Researcher: The surface our binder covers is the exposed edge of a β-sheet, with its flanking helices and loops, on an esterase from Bacteroidales. The binder is a 64-residue miniprotein.

The target sequence is: MKTILLLLLLFTIYPVQGQPSQVITPIEESAKQLFDLEQHDLIYNEREYRLYIAQPSGSGQTSHPVLYMLDGNGQFPMLINAVDEVSENTPLIVGIGYPSLQAYPKERTRDYTIPIEGNVEGGGAEDFYRFIVDKVKPFIEANYAMDTTRQTLCGHSHGGLFTLYVMFNHTRSFQHYLAASPSIWWGEGAIVPEHRPLFSHIPHSVTITLGEYEENPGLDPSRKNLAPEILRKKEQRKGGISSRELAVIIAEEVPDCRFILFEGKNHGSSIPEFLKEAVRVAGE

The starting binder is: KKFILEIQVDIDGKQIPLELELSSKSDKKKVLKEAEKMAKKQGVSDEKIKKILKIVEKFLDDLS

Structure prediction before any mutation:
Amino acid sequence: MKTILLLLLLFTIYPVQGQPSQVITPIEESAKQLFDLEQHDLIYNEREYRLYIAQPSGSGQTSHPVLYMLDGNGQFPMLINAVDEVSENTPLIVGIGYPSLQAYPKERTRDYTIPIEGNVEGGGAEDFYRFIVDKVKPFIEANYAMDTTRQTLCGHSHGGLFTLYVMFNHTRSFQHYLAASPSIWWGEGAIVPEHRPLFSHIPHSVTITLGEYEENPGLDPSRKNLAPEILRKKEQRKGGISSRELAVIIAEEVPDCRFILFEGKNHGSSIPEFLKEAVRVAGE
Amino acid sequence: KKFILEIQVDIDGKQIPLELELSSKSDKKKVLKEAEKMAKKQGVSDEKIKKILKIVEKFLDDLS
């Protein structure tokens, strides 16, 4: 597996500007000392999934909080490499991904997005939610010591959209939600409920994160020579309610609501920062 | 109710949190003064402080 991952890294390290890298970061030896690592392949409704599991080593705890994170292929290694130490509040980490050598397999768009008319690639969010609660959670609860009252869901981009989907429609499934750079523009803002109150059950906490340059892409120094057409597309995606405005309306109902802005970060460069915050939120 | 605005400022590659507890009853002038004081104490440059204060003001306007 490591040899295959290294070969893929060598062949895919030069992505076109504006496209995510499909290269998976190697797991550091320091992370292997902090966590006991496992990998499990699951099948649900003829769809193939892979769980990446990091269990804190030597904590002395019999019950840990649990962090369920999306984009397990690309982001689970980044998350565990960023943990400096383990404690009783360090979560059991469950990265939900796919049996693929790519960091962001195409199935993620199917699973992370809500239905929009005429889009055949997306709209699988309810089915993916069912996979999590009917298959993933029972598997974790049966095989690992964990605290069912301290469960966090987090995701980035389309994974952030899915996190909002679960928070708004299945609020009781987790106590803590962290939506990073959520793709709220999907379906012209269809993720945001039109009804009030937003919640019949109040989550324990909600965190929304965003890189500074995601509101103002033209100010991003790493993209200063982008063609005007590309900048116009990014500005068009800003239409409708912003992540900042969404956090404000959530805060009217959720007493523990936090918005985190990463100064000097864009969509991709904010990923390491949000992953560190997800571990912190899960441990609260 | 607890609404927290956190701005993580990049200082020499390290993200330094500036945390403000906000509500619809927050005094805009007092909050902006507090944010500026916190940023200066952490060594944030004057250029970044201006940017941070604009961000804080947008949040306060949205809450009001």
């Amino acid at each position: 597996m490591k040899t295959i991952l290294l070969l893929l890294l060598l062949f895919t390290i030069y992505p076109v500007q504006g496209q995510p890298s499909q290269v998976i970061t190697p797991i550091e030896e320091s992370a292997k000392q902090l966590f006991d690592l496992e990998q499990h392949d699951l099948i649900y409704n003829e769809r193939e999934y892979r769980l990446y599991i990091a269990q804190p080593s030597g904590s002395g705890q019999t019950s840990h909080p649990v962090l369920y994170m999306l984009d397990g292929n690309g982001q689970f290694p980044m998350l565990i490499n960023a943990v400096d130490e383990v404690s009783e509040n360090t979560p059991l980490i469950v990265g939900i991904g796919y049996p693929s050598l790519q960091a962001y397999p195409k199935e993620r768009t199917r699973d992370y997005t809500i239905p929009i008319e005429g889009n055949v690639e997306g709209g699988g969010a309810e089915d993916f939610y069912r996979f999590i609660v009917d298959k993933v959670k029972p598997f974790i609860e049966a095989n690992y010591a964990m605290d069912t009252t301290r469960q966090t869901l987090c995701g980035h981009s389309h994974g952030g959209l899915f996190t909002l989907y679960v928070m708004f429609n299945h609020t009781r499934s987790f106590q803590h939600y962290l939506a990073a750079s959520p793709s709220i523009w999907w379906g012209e803002g269809a993720i945001v409920p039109e009804h009030r109150p937003l919640f019949s059950h109040i989550p324990h906490s909600v965190t929304i994160t965003l890189g500074e340059y995601e509101e103002n892409p033209g100010l991003d120094p790493s993209r200063k020579n982008l063609a005007p057409e590309i900048l116009r597309k990014k500005e068009q995606r800003k239409g409708g309610i912003s992540s900042r405005e969404l956090a404000v309306i959530i805060a009217e109902e959720v007493p523990d609501c936090r918005f985190i802005l990463f100064e000097g970060k864009n969509h991709g460069s904010s990923i390491p920062e949000f992953l560190k915050e997800a571990v912190r939120v899960a441990g609260e | 109710k607890k609404f927290i605005l956190e701005i993580q400022v990049d200082i020499d590659g390290k993200q330094i949190p500036l945390e403000l507890e906000l509500s619809s009853k927050s005094d805009k002038k007092k909050v902006l003064k507090e944010a500026e004081k916190m940023a200066k104490k952490q060594g944030v440059s004057d250029e970044k402080i201006k940017k941070i204060l604009k961000i804080v003001e947008k949040f306060l306007d949205d809450l009001s």

How do they fit together?

Modeller: All structures and outcomes here come from computational prediction, with nothing measured. The binder's first strand extends the target's sheet, with Ile4, Glu6 and Gln8 making backbone hydrogen bonds along target residues Cys257 to Glu263. Its second helix lies alongside, meeting both hydrophobic and charged target residues. Each step is compared with the parent, the best design up to that point.

Researcher: What does tyrosine in place of the binder's Val9 do to binding?

Modeller: It weakens predicted binding, so the parent stays. Val9, on the first strand, only grazes target Glu263, whereas tyrosine packs against it. However, binder Asp10 loses its backbone hydrogen bond to Glu263, binder Lys51 stops packing there, and binder Lys1 loses its hydrogen bond to the backbone of target Glu252. The large ring may be crowding out its neighbours around Glu263.

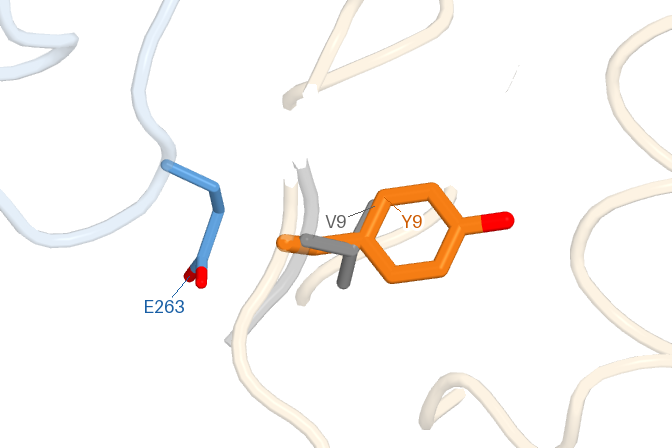
Tyrosine in place of Val9 beside target Glu263, with the old side chain in gray, the new one in orange and target residues in blue. These views use one predicted model apiece and draw its polar contacts as dashes; a bond that most other predictions lack is treated as absent in the text.

Researcher: Would you expect aspartate in place of Glu6, together with leucine in place of Asp62, to help the binder engage the target?

Modeller: No, predicted engagement seems unaffected, and neither is kept. The shorter acid at position 6 loses the salt bridge to target Arg258 but retains the backbone bonds to Phe259 and Leu261 and the packing on Ile260. On the second helix, leucine gives up a salt bridge to target Arg244, escapes the like charge of Glu245, and packs against these residues and Val248. Either those salt bridges matter little, or the gains offset the losses.

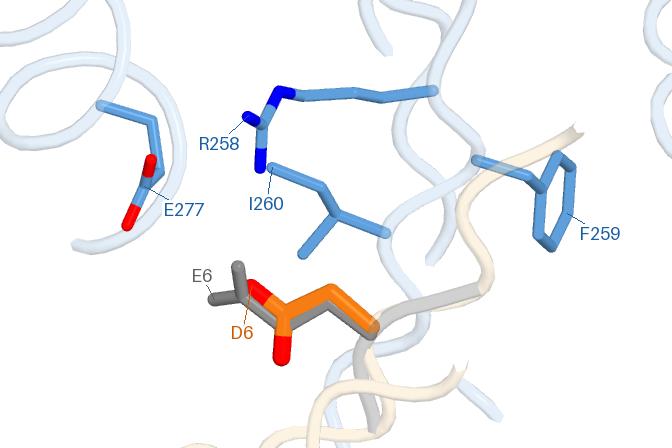
Aspartate in place of Glu6, with target Arg258, Phe259, Ile260 and Glu277.

Researcher: Is the variant with leucine in place of Glu19 and alanine in place of Ile55 an improvement or a regression over the parent?

Modeller: A predicted regression, so both are dropped. Glu19, on the second strand, forms a salt bridge with target Arg258, while leucine finds no lasting contact. Ile55, on the second helix, rests on target Leu261, which alanine hardly reaches. Among other shifts, binder Glu6 also loses its bridge to Arg258. Leaving that arginine unpaired and uncovering a hydrophobic side chain could each be costly, and this step cannot separate them.

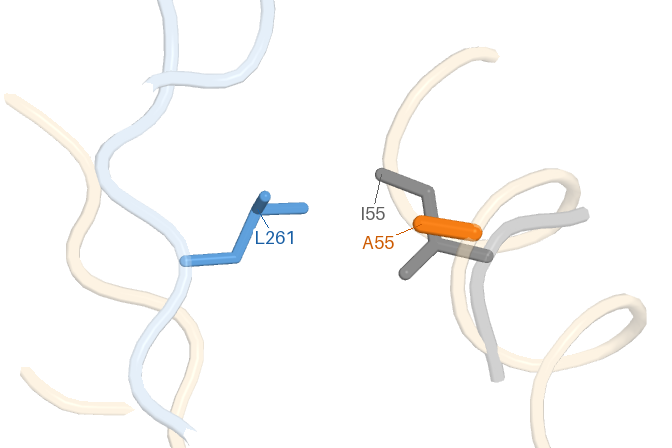
Alanine in place of Ile55, with target Leu261.

Researcher: Before I put arginine in place of Lys51 on the order sheet, does it hurt binding?

Modeller: No, it is predicted to help, and this variant becomes the parent. Lys51, on the second helix, packs against target Glu212 and Glu263 and forms salt bridges with them. Arginine keeps the bridges, though not the packing. Elsewhere, binder Val9 settles against Glu263 and binder Lys58 gains a salt bridge to target Glu215. Arginine's broad guanidinium group can donate hydrogen bonds in several directions, which plausibly suits a position between acids.

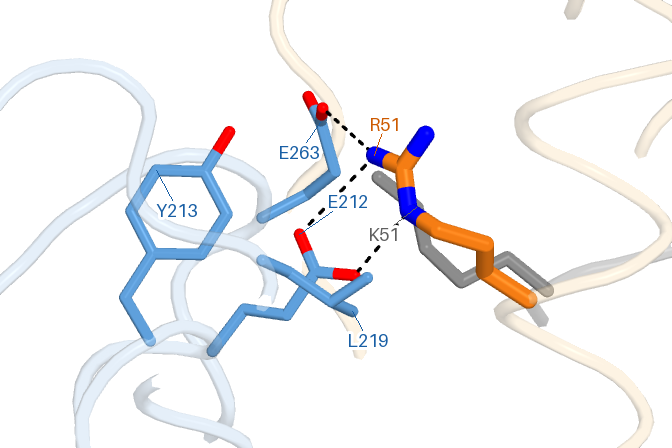
Arginine in place of Lys51, with target Glu212, Tyr213, Leu219 and Glu263.

Researcher: What is the expected outcome of glycine in place of Lys1?

Modeller: Probably unchanged binding, so lysine stays. At the binder's N-terminus, it lies against target Glu252 and hydrogen-bonds to that residue's backbone. Glycine loses this and merely brushes target Pro255. Chain ends tend to be mobile, which may be why the contact counts for little.

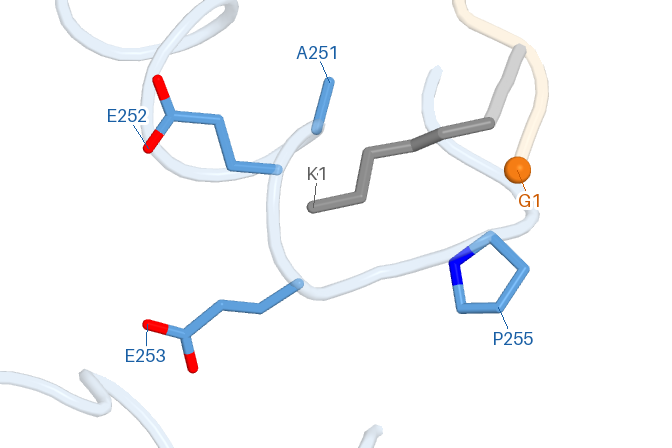
Glycine in place of Lys1, with target Ala251, Glu252, Glu253 and Pro255.

Researcher: What do tyrosine in place of Asp10 and lysine in place of Asp62 do together?

Modeller: They weaken predicted binding severely, and both are discarded. The variant has no reliable bound arrangement, so I cannot describe new contacts. In the parent, Asp10 makes a backbone hydrogen bond to target Glu263, while Asp62 pairs with target Arg244 and touches Val248. Lysine would put a positive charge beside that arginine. Since leucine was tolerated at 62, repulsion is a likelier explanation than the missing salt bridge alone, but the tyrosine could also contribute.

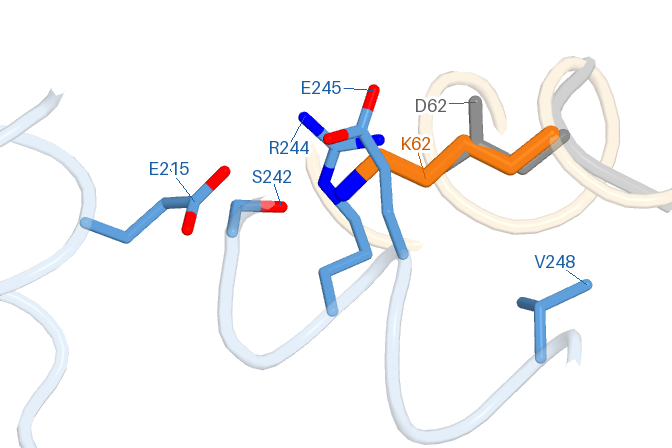
Lysine in place of Asp62, laid onto the parent's pose, with target Glu215, Ser242, Arg244, Glu245 and Val248.

Researcher: Would you expect leucine in place of Phe3, with methionine in place of Leu63, to help engagement?

Modeller: Yes, it should help according to the prediction, and the new parent carries both, along with Arg51. Phe3, at the start of the first strand, lies on target Ala247, Ala251, Cys257 and Phe259. Leucine keeps Ala251 and Cys257 and picks up Arg258. Near the binder's C-terminus, methionine rests on target Val248, as Leu63 does. The hydrogen bond from binder Lys1 disappears. Smaller or more flexible hydrophobic side chains may seat more comfortably on this patch, but the contacts show no obvious gain, and the credit belongs to the pair.

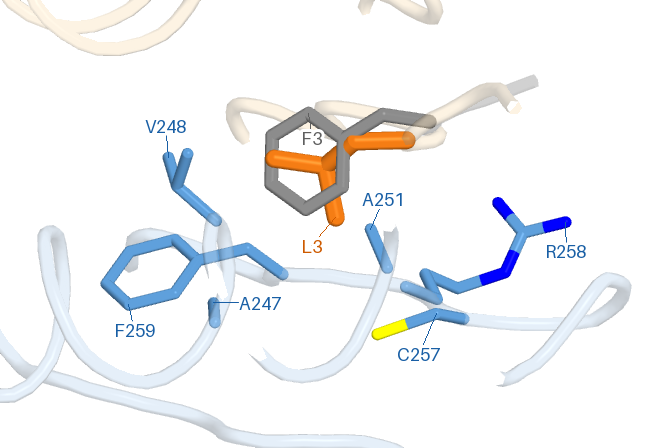
Leucine in place of Phe3, with target Ala247, Val248, Ala251, Cys257, Arg258 and Phe259.

Researcher: Is methionine in place of Leu3 an improvement or a regression?

Modeller: Neither; it is predicted to perform on par, and leucine remains. Methionine still touches target Ala251, but exchanges Cys257 and Arg258 for Val248 and Phe259. Binder Lys58 also gains a hydrogen bond to target Asn216. The patch seems to accept either aliphatic shape without requiring one exact set of contacts.

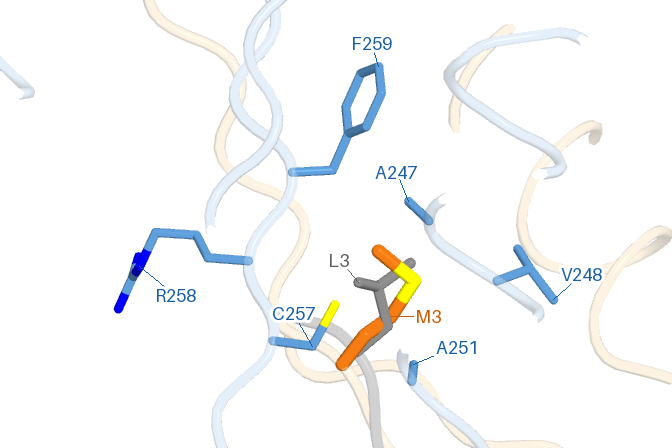
Methionine in place of Leu3, with target Ala247, Val248, Ala251, Cys257, Arg258 and Phe259.

Researcher: Before I order asparagine in place of both Leu3 and Phe59, does that hurt binding?

Modeller: Yes, predicted binding suffers badly, and the parent stands. In the parent, Leu3 covers target Ala251, Cys257 and Arg258, while Phe59, on the second helix, lies against target Arg244 and Phe259. With the asparagines, no convincing complex emerges. Polar amides are costly to bury without hydrogen-bond partners, so they probably make a poor cover for this largely nonpolar surface. I cannot say which substitution matters more.

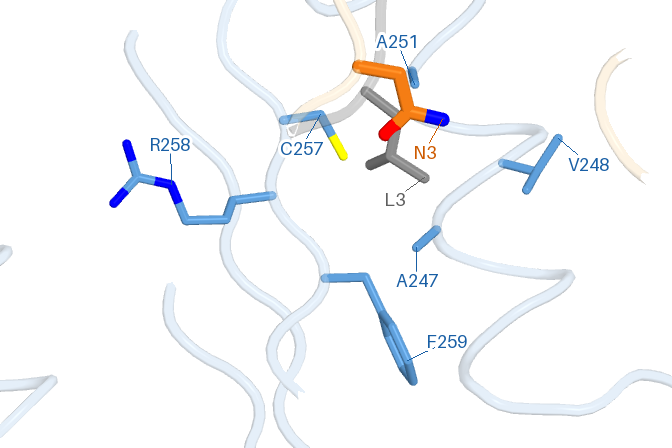
Asparagine in place of Leu3, with target Ala247, Val248, Ala251, Cys257, Arg258 and Phe259.

Researcher: What is the expected outcome of phenylalanine in place of Leu3, with methionine in place of Ile7?

Modeller: Probably diminished binding, so neither is carried forward. Phenylalanine regains its earlier contacts with target Ala247 and Phe259 and loses the one with Arg258. Position 7, on the first strand, only skims target Leu261 with either side chain. This fits a preference for an aliphatic residue at 3, although methionine at 7 might instead disturb the binder's own packing.

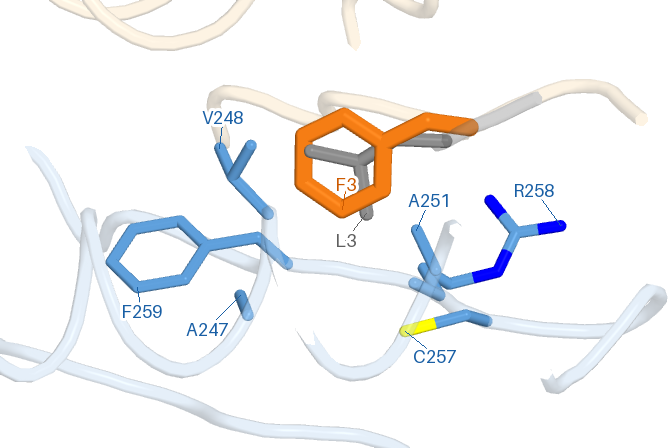
Phenylalanine in place of Leu3, with target Ala247, Val248, Ala251, Cys257, Arg258 and Phe259.

Researcher: What does lysine in place of Ser24 do?

Modeller: Nothing notable; predicted binding holds steady, and serine stays. This loop residue has no consistent contact with the target. Lysine just reaches target Glu252 but forms no salt bridge, so the opposite charges presumably stay too loosely associated to matter.

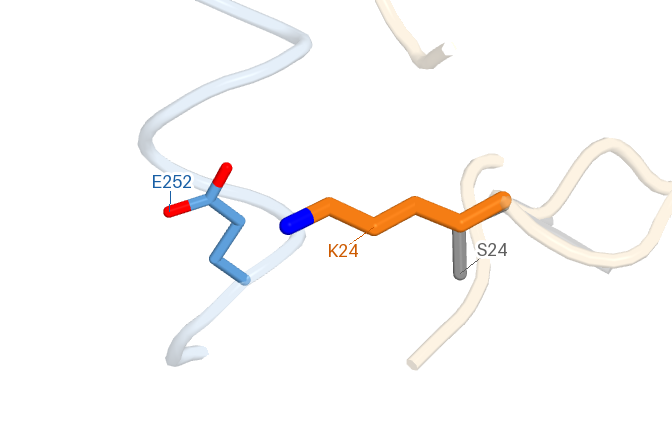
Lysine in place of Ser24, with target Glu252.

Researcher: Would you expect glutamate in place of Asp10 to help engagement?

Modeller: No, it looks unaffected in the prediction, so the parent is unchanged. The backbone hydrogen bond to target Glu263 persists, and the longer side chain adds a salt bridge to target Lys265. Binder Lys58 again reaches target Asn216. A salt bridge at the rim competes with water, which may explain the lack of benefit.

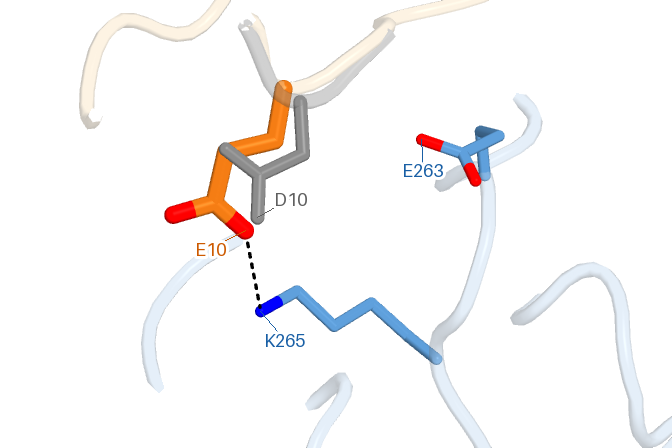
Glutamate in place of Asp10, with target Glu263 and Lys265.

Researcher: Is tyrosine in place of Asp10, on its own, an improvement or a regression?

Modeller: Neither; the prediction puts it level with the parent, and it is not adopted. Tyrosine retains the backbone bond, packs against target Glu263, Lys265 and Glu273, and hydrogen-bonds to Glu273. Binder Gln15 loses its hold on Glu273, while binder Ile7 gains packing on target Leu261. Position 10 seems to work mainly through its backbone. This also points to Lys62 as the main cause of the earlier collapse, though the parent has changed since then.

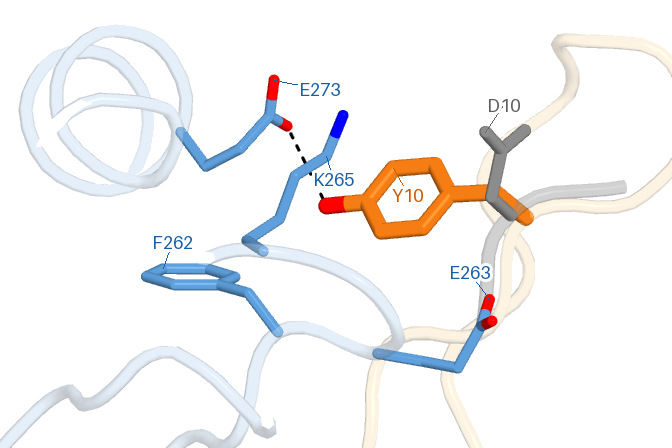
Tyrosine in place of Asp10, with target Phe262, Glu263, Lys265 and Glu273.

Researcher: Before I order arginine in place of Gln15 with methionine in place of Ile55, do they hurt binding?

Modeller: No, the pair is essentially neutral in the prediction, and is not kept. On the second strand, arginine preserves glutamine's packing on target Glu273 and adds a hydrogen bond to the backbone of Glu263, but approaches the like charge of Lys265. Methionine still covers target Leu261 and also reaches Glu215. The new contacts and the repulsion may cancel. Unlike alanine, methionine preserves hydrophobic bulk at 55, though both were tried only alongside another substitution.

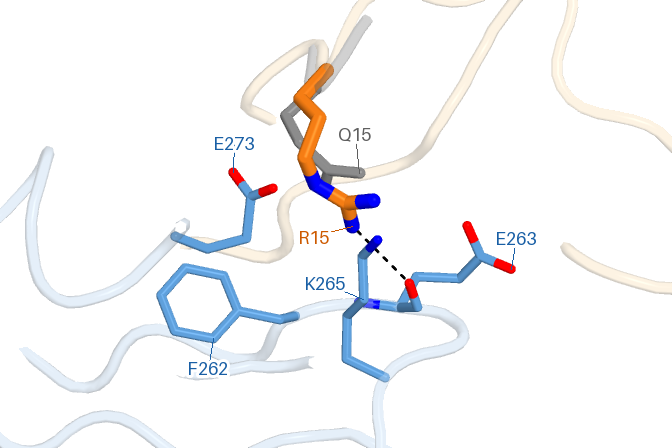
Arginine in place of Gln15, with target Phe262, Glu263, Lys265 and Glu273.

Researcher: What is the expected outcome of aspartate in place of Glu34?

Modeller: Probably unchanged binding, so glutamate remains. This position is on the binder's first helix, where neither acid makes sustained contact with the target.

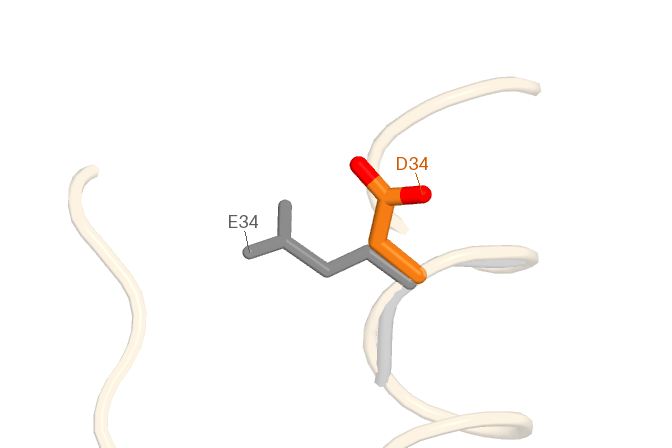
Aspartate in place of Glu34, with no target residue close enough to be drawn.

Researcher: What does glutamate in place of Lys2 do?

Modeller: Predicted binding holds steady, and the parent keeps its lysine. In this N-terminal loop, lysine lightly touches target Ala251, Val254, Pro255 and Cys257, and glutamate does much the same, minus Val254. None of these is charged, so there is little to respond to the reversal.

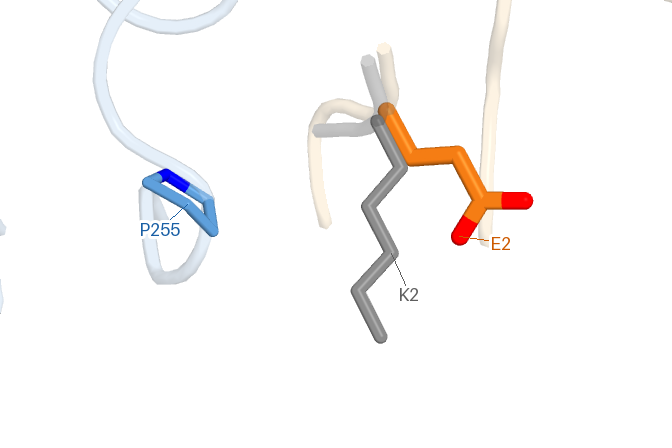
Glutamate in place of Lys2, with target Pro255.

Researcher: Would you expect glycine in place of Lys1, with lysine in place of Glu34, to help engagement?

Modeller: No, predicted engagement is about the same, and neither is retained. Glycine trades lysine's packing on target Glu252 for a faint touch on Ala251 and Glu252, and position 34 stays clear of the target. The bond from binder Lys58 to target Asn216 appears here too, as in several neutral variants, so it seems to add little.

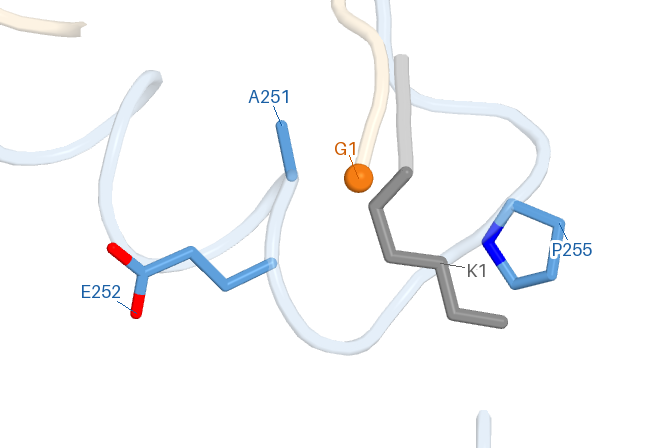
Glycine in place of Lys1, with target Ala251, Glu252 and Pro255.

Researcher: Which design comes out best overall?

Modeller: The one with leucine in place of Phe3, arginine in place of Lys51 and methionine in place of Leu63. It is predicted to bind better than the starting design, and its interface is modelled with confidence.

Its sequence is: KKLILEIQVDIDGKQIPLELELSSKSDKKKVLKEAEKMAKKQGVSDEKIKRILKIVEKFLDDMS

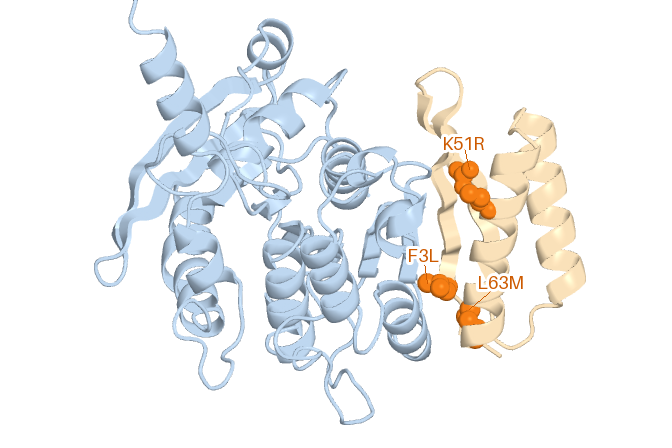
The whole final complex, with the target in pale blue, the binder in pale orange and the side chains that differ from the start as orange spheres.

Researcher: So what does this target want from a binder?

Modeller: The predictions favor a strand paired with the target's edge from Cys257 to Glu263, through the backbone of binder positions 4, 6, 8 and 10. Beside it, they favor hydrophobic cover for target Val248, Ala251, Phe259 and Leu261: leucine or methionine at binder position 3, isoleucine or methionine at 55, phenylalanine at 59 and methionine at 63. Most of that evidence comes from paired substitutions. The clearest single gain is arginine at 51, between target Glu212 and Glu263. Keeping an acid at 19 to meet target Arg258 also looks prudent.

They disfavor tyrosine at 9 and, with less certainty about the individual cause, asparagines at 3 and 59, alanine at 55 with leucine at 19, and a positive charge at 62 beside target Arg244. Binder positions 1, 2, 10, 24 and 34 tolerate the side chains tried, and extra contacts at the rim bring no predicted gain.